Mutating a nanobody against an Immunity protein 63 domain-containing protein

The target was an Immunity protein 63 domain-containing protein: MPTLNPDDLQKRLVTKLRKVNGDIELLPEINHSNDFAKPFIELDGHGYNYVCRERGEEIFRKMPFDIDELLYEVFDNLTFEMATKWEVQNRKENEDFRLQLFAKQVDLMTTINADFGQRINNKLQRILKFQPLTS

The starting nanobody, numbered sequentially along the chain: QVQLVESGGGLVQPGGSLRLSCAASGFTLSVYIVNWYRQVPGQGLEWVTSILRDGISSYADSVKGRFTVSRDNPKSTVSLQMNSLKPEDTGVYYCMAFSNYSGLIEHWGQGTQVTVSS

Folding the sequences together gives this model.
């Protein structure tokens, strides 16, 4: 399947990150693999790959079907990073930390793309319902 | 098999120090946020400290300046250095690893007892 060329993909990534004033250094590199646990993007003859490796171990490999699914996977991770950094600075000591973290991540994803926001909210609300942190 | 194990607890006098360790096996700790909690029997969990993937950390007001959290990603461990211990620090200390990389995943250790008593 044809993929966007690296420059056009980079522009898409930057455009979406700017909507949430994200640090450009959060972006995955394209066609520059690493072994240091920072996810990166590989473009190959089969399409998009979103990959994370550390010390020769593949932590995950996701193979999104198209550009929209790649962007969703990338920004799911990036907004999680942003939300965790915000939450730890704003933690309410007597509350399940995931409440603030997930609300922030949903807000960021919604700002990037309304459909992304809806999708991530559905995922995160299911987790809160079925995996309570405290008794 | 995924496992998270705390160690280093024990009995110590007020003003003493202990170093707790949280070791992961069967998964890559480097992509996890790690939280420490403590619990006195019959009471709820109390958040103690958190360390992010990049080493940024935060502390509960009750332990600031006395406790230091650190991580050694190559060894898949997180350490909690506890100085100037008080009787109020007594409890079971739990580490918890939290990540979104392969779906949202929480791993809890079984806990290690810290007792601060004369």
């Amino acid at each position: 399947m044809p993929t966007l060329n690296p420059d056009d993909l980079q522009k898409r990534l930057v455009t979406k990150l700017r909507k949430v004033n994200g640090d450009i250094e959060l972006l995955p590199e394209i066609n520059h693999s690493n072994d240091f646990a920072k996810p990166f993007i590989e473009l190959d003859g089969h399409g998009y790959n979103y990959v994370c490796r550390e010390r020769g171990e593949e932590i995950f490999r996701k193979m999104p079907f198209d550009i929209d699914e790649l962007l969703y996977e990338v920004f799911d991770n990036l907004t999680f990073e942003m939300a965790t950094k915000w939450e730890v600075q704003n933690r309410k000591e007597n509350e399940d930390f995931r409440l603030q973290l997930f609300a922030k991540q949903v807000d960021l994803m919604t700002t990037i793309n309304a459909d992304f926001g809806q999708r991530i909210n559905n995922k995160l609300q299911r987790i809160l319902k079925f995996q309570p942190l405290t008794s | 098999q995924v496992q998270l194990v705390e160690s280093g607890g024990g009995l110590v006098q007020p003003g003493g120090s202990l170093r707790l360790s949280c070791a992961a096996s069967g998964f890559t700790l480097s992509v996890y946020i790690v939280n420490w909690y403590r619990q006195v029997p019959g009471q709820g969990l109390e958040w103690v400290t958190s360390i992010l993937r990049d080493g940024i950390s935060s502390y509960a007001d009750s332990v600031k300046g006395r406790f230091t959290v650190s991580r050694d990603n190559p060894k898949s461990t997180v350490s909690l250095q506890m100085n100037s211990l008080k009787p109020e620090d007594t409890g079971v200390y739990y580490c918890m690893a939290f990540s979104n990389y392969s779906g949202l995943i929480e791993h809890w250790g079984q806990g290690t007892q810290v007792t601060v008593s004369s």

All structures and effects here were computed, and none was measured by experiment.

The first mutant combined L52M and R53Q in CDR2 and was predicted to bind less well than the starting design, which remained the template. Met52 kept leucine's contacts with target Lys85 and Val88 and added Thr84. Arg53 had lain against target Phe80 and formed a salt bridge with Glu81, whereas Gln53 held no lasting contact. Binder Asp54 also lost its salt bridge to target Lys85. The missing charge pairs were the likely cost, though neither mutation was tested alone.

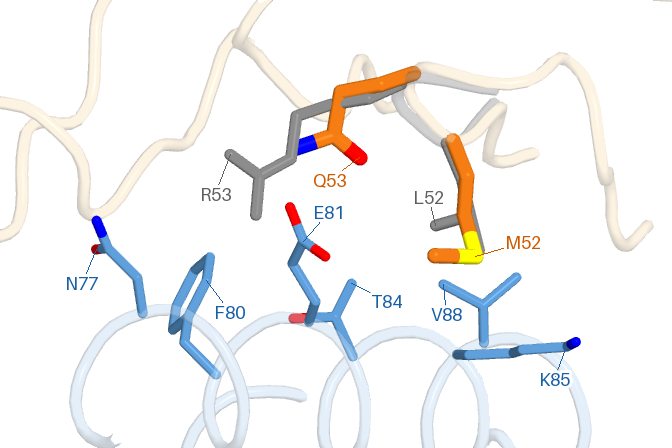
L52M and R53Q, with old side chains in gray, new ones in orange, and target residues including Glu81, Lys85 and Val88 in blue. Throughout, dashed lines are the polar contacts of just the one model drawn; the text follows the consensus of the predictions, so the two can differ.

Next came S50N in CDR2, and predicted affinity worsened. Ser50 had hydrogen-bonded to target Arg91, which Asn50 only grazed. Binder Trp47 lost contact with target Glu93, and binder Ser58 lost its hydrogen bond to the target's Val88 backbone, suggesting that the larger amide unsettled its neighbors.

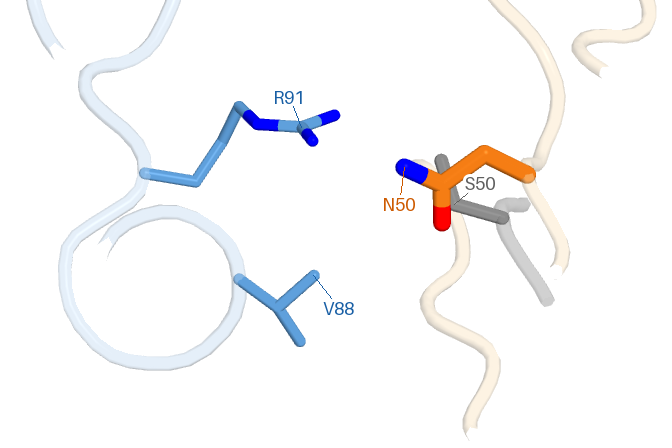
S50N beside target Val88 and Arg91.

Grafting L29F and S58N onto the template improved its modelled grip, and both were carried forward. Position 29 made no persistent target contact with either side chain. Asn58, like serine, rested against target Val88 and hydrogen-bonded to its backbone. Elsewhere, binder Tyr101 gained target Ile59 and binder Leu104 gained target Phe80, but other contacts disappeared, leaving no clear explanation.

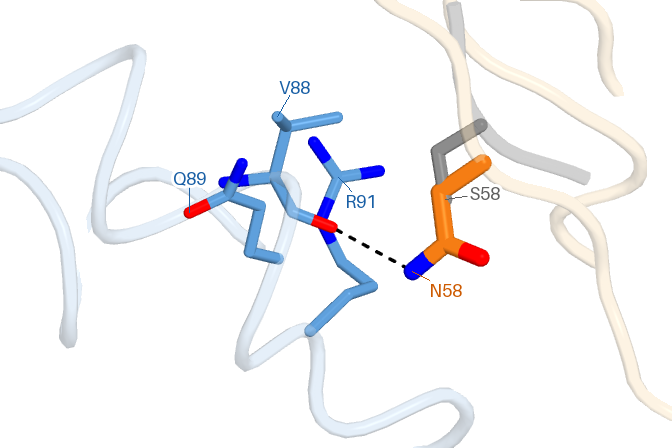
S58N with target Val88, Gln89 and Arg91.

In predicted binding, T28F in CDR1 put the binder on par with the template and was not kept. The ring retained target Ile59 and exchanged Glu54 for Glu57, apparently an even trade.

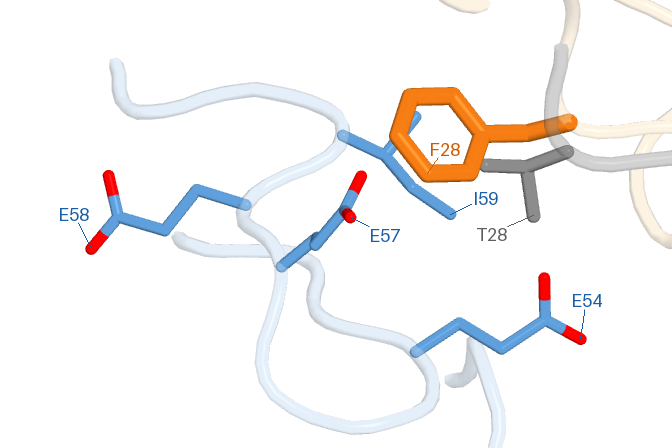
T28F near target Glu54, Glu57 and Ile59.

With F98Y in CDR3, computed affinity improved, and this mutant became the template. Phe98 had touched target Phe80, Phe97, Arg98, Leu101 and Phe102, of which Tyr98 kept Phe80 and Phe97. Meanwhile, binder Ser50 picked up target Val88, and binder Asn100 gained a hydrogen bond to target Lys123. The added hydroxyl may have shifted how the binder sat, since the ring's own contacts did not explain the gain.

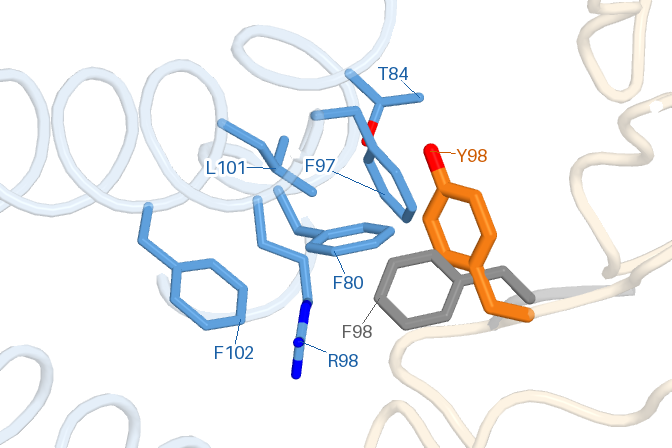
F98Y among target Phe80, Phe97, Arg98 and Phe102.

Adding Y59K left the predicted grip about the same, and the template stayed. Tyr59 had only brushed target Glu93, and lysine found no steady partner despite that nearby negative charge.

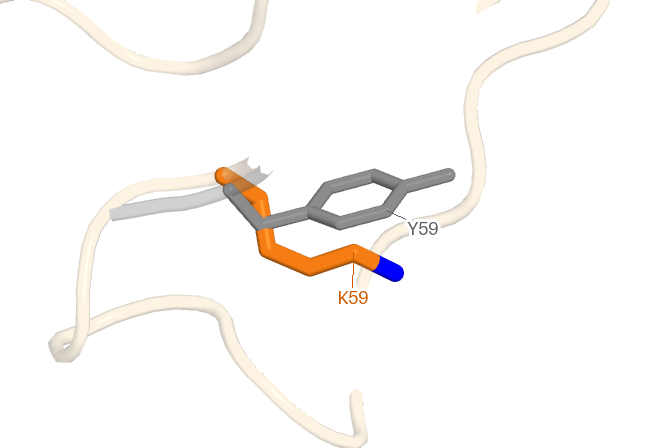
Y59K, with no target residue close enough to draw.

The pair V31I and N58D made the binder far inferior to the template in predicted binding. Ile31 settled against target Ile59, which valine had hardly reached. Asp58 lost asparagine's hydrogen bond to the target's Val88 backbone and most of its packing there. Unlike serine or asparagine, a charged aspartate side chain cannot donate a hydrogen bond, a plausible cause, though V31I could have contributed.

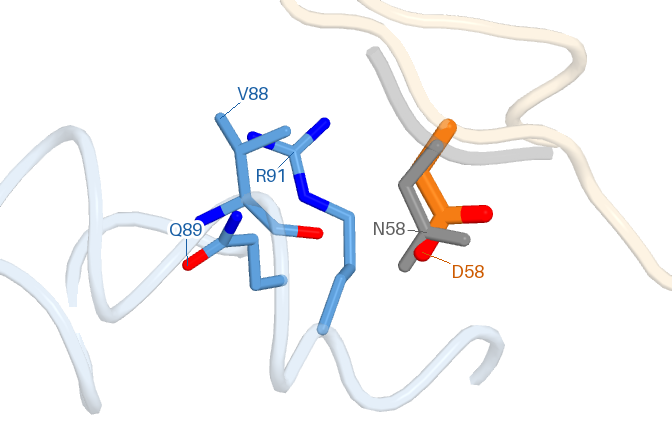
N58D facing target Val88, Gln89 and Arg91.

The next mutant carried Y98L and Y101F, and expected affinity fell. Leu98 still met target Phe80 and Phe97, but without an aromatic ring. Phe101 kept target Phe60, traded Ile59 and Asn77 for Pro39 and Cys52, and hydrogen-bonded through its backbone to Lys62. Binder Asn100 lost its hydrogen bond to target Asn77. Either the missing ring or the missing hydroxyls could have mattered.

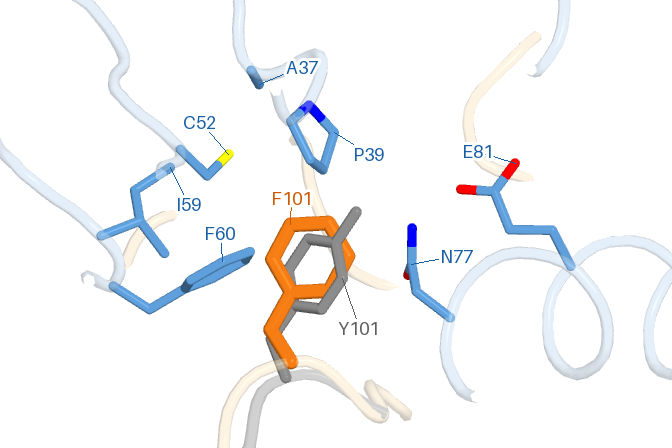
Y101F with target Pro39, Cys52, Phe60 and Asn77.

Introducing T28W and G103Q left the modelled grip essentially unchanged, and neither was retained. Trp28 kept threonine's contact with target Ile59 but not Glu54, while Gln103, like glycine, merely skimmed target Ile127. Extra bulk seemed to find little to hold.

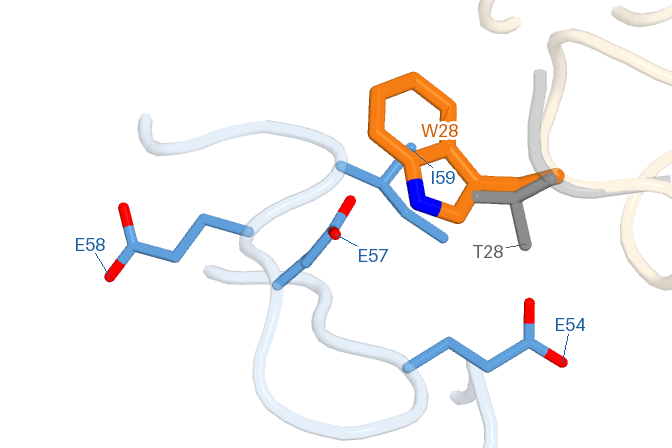
T28W alongside target Glu54, Glu57 and Ile59.

Together, N58M and N100F were predicted to make a much poorer binder than the template. Met58 lay against target Val88 and Gln89 without the backbone hydrogen bond. Asn100 had hydrogen-bonded to target Asp76, Asn77 and Lys123, whereas Phe100 simply pressed against Asp76, Asn77 and Phe80. Both mutations replaced an amide with a hydrophobic group, probably leaving polar target atoms unsatisfied.

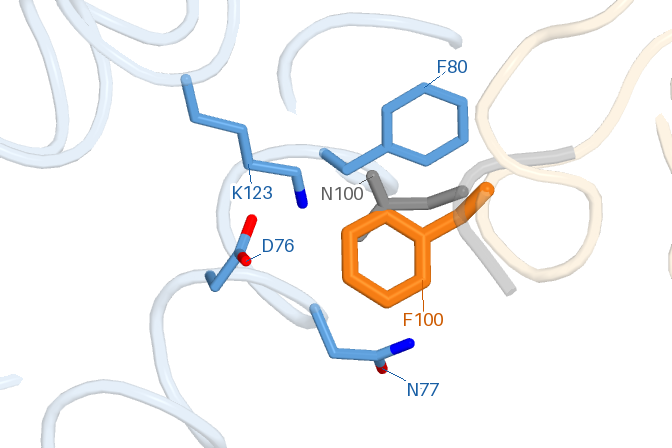
N100F amid target Asp76, Asn77, Phe80 and Lys123.

For Y98I with N100L, computed affinity worsened. Ile98 held target Phe97 but lost Phe80. Leu100 touched target Phe80 and Glu81 but made none of asparagine's hydrogen bonds, and the salt bridge from binder Glu106 to target Arg98 also went. Again, hydrophobic contact appeared a poor substitute for polar pairing.

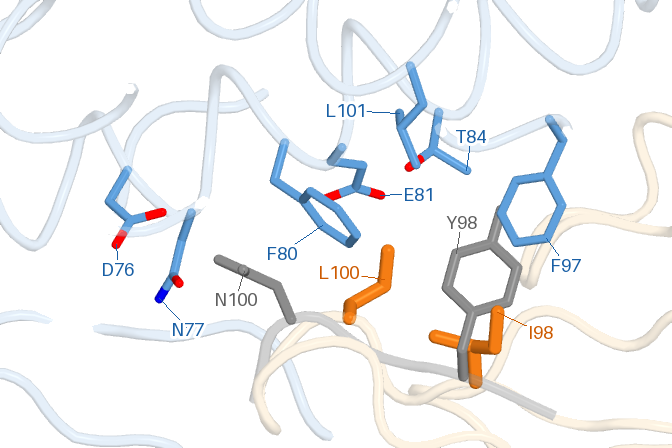
Y98I and N100L with target Asp76, Phe80, Glu81 and Phe97.

Grafting on Y59R and L104V made no real difference to the predicted grip, so the template stood. Arg59 lost tyrosine's faint touch on target Glu93. Val104 reached the same target residues as leucine, Phe80, Phe102 and Ile127, so this hydrophobic patch apparently tolerated a somewhat shorter side chain.

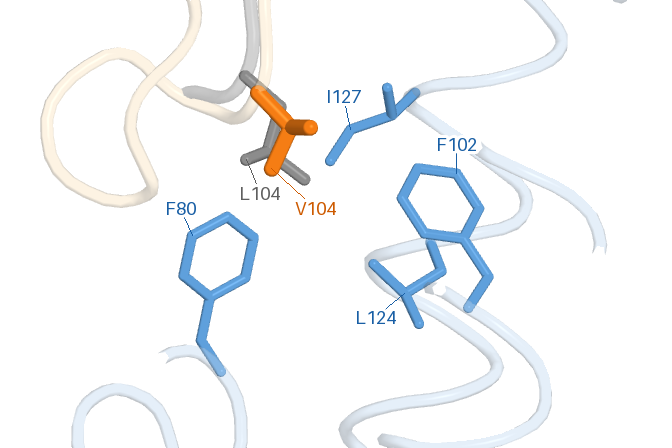
L104V against target Phe80, Phe102 and Ile127.

Y59N gave a mutant expected to bind on par with the template, and it was set aside. Asparagine, like lysine and arginine before it, formed no stable target contact, suggesting that position 59 contributed little.

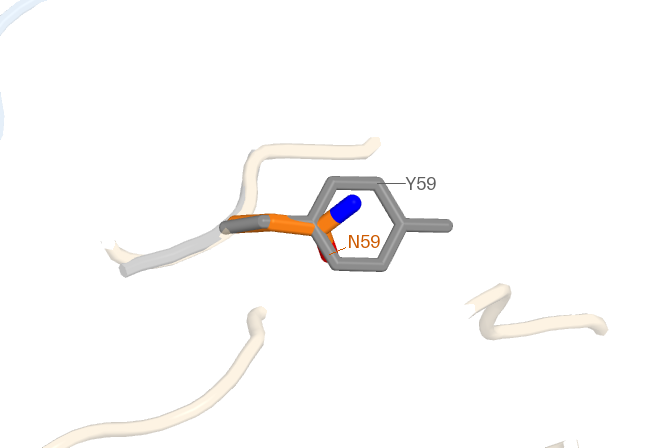
Y59N, with no target residue within drawing range.

Then came S102G and L104Y, and predicted affinity improved, making this the template. Ser102 had lacked a steady partner, but the Gly102 backbone hydrogen-bonded to target Lys62, perhaps helped by glycine's flexibility. Tyr104 kept target Phe80, Phe102 and Ile127, where a broad ring plausibly suited the aromatic surface. Binder Asn35 gained a hydrogen bond to target Arg91, and binder Asn100 exchanged its bonds to target Asn77 and Lys123 for one to the Asp76 backbone. Neither mutation could be credited alone.

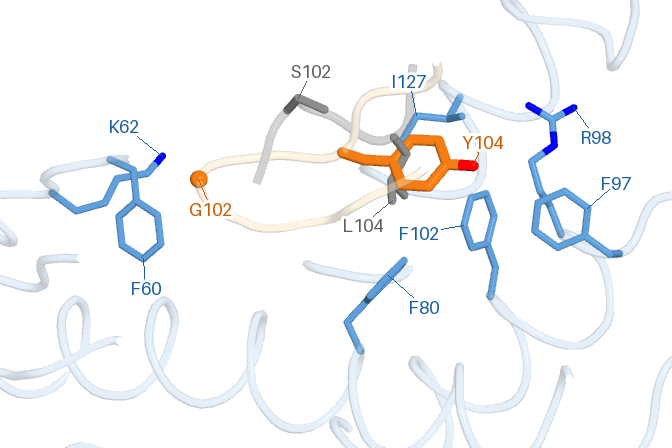
S102G and L104Y near target Lys62, Phe80, Phe102 and Ile127.

Placing G102Y and Y104A on the template loosened its modelled grip. Tyr102 reached target Ile59 but gave up the backbone bond to Lys62. Ala104 retained only target Ile127, presumably being too short to cover Phe80 and Phe102.

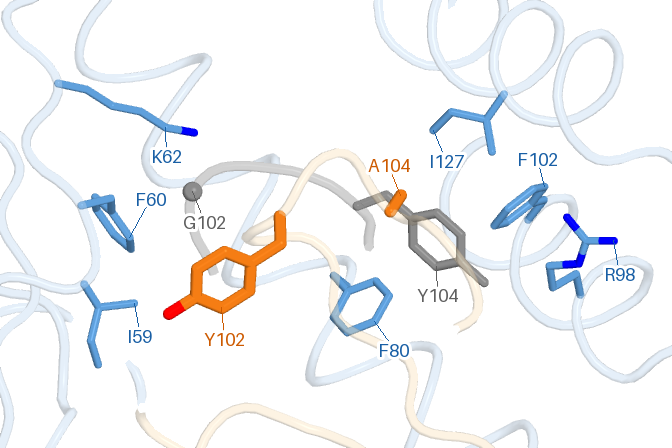
G102Y and Y104A with target Ile59, Lys62, Phe102 and Ile127.

Y98D with E106T left the binder inferior to the template in computed binding. Tyr98 had nestled against target Phe80, Thr84 and Phe97, while Asp98 scarcely reached the two rings. Thr106 lost glutamate's salt bridge to target Arg98. A charge beside hydrophobic rings and a broken ion pair were both plausible costs.

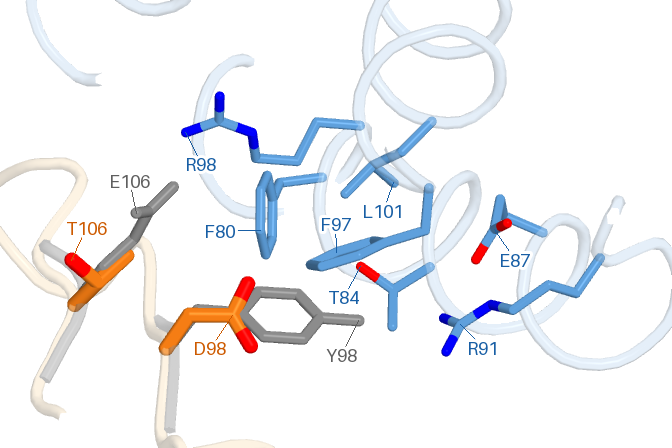
Y98D and E106T beside target Phe80, Phe97 and Arg98.

The best design overall carried L29F, S58N, F98Y, S102G and L104Y, and was predicted to bind far better than the start, with a confidently modelled interface: QVQLVESGGGLVQPGGSLRLSCAASGFTFSVYIVNWYRQVPGQGLEWVTSILRDGISNYADSVKGRFTVSRDNPKSTVSLQMNSLKPEDTGVYYCMAYSNYGGYIEHWGQGTQVTVSS

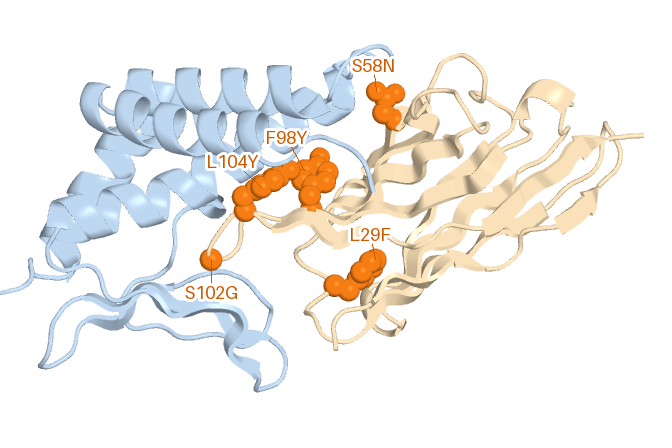
The final complex, with the target in pale blue, the binder in pale orange, and side chains that differ from the start as orange spheres.

The predictions favored a binder that covered the target's Phe80, Phe97, Phe102 and Ile127 with aromatic side chains, best supplied by tyrosines at 98 and 104. Around that core they favored polar partners: binder Asn100 for target Asp76, Asn58 for the target's Val88 backbone, a small Ser50 for target Arg91, and the Gly102 backbone for target Lys62. The best design also kept binder Tyr101 against target Phe60, and salt bridges from binder Arg53 and Glu106 to target Glu81 and Arg98, respectively.

Binder positions 28 and 59 tolerated change without benefit. The changes to avoid, inferred mostly from paired mutations, were hydrophobic residues at 58 or 100, aspartate at 58, a nonaromatic residue at 98, asparagine at 50, alanine at 104, and removal of either salt bridge.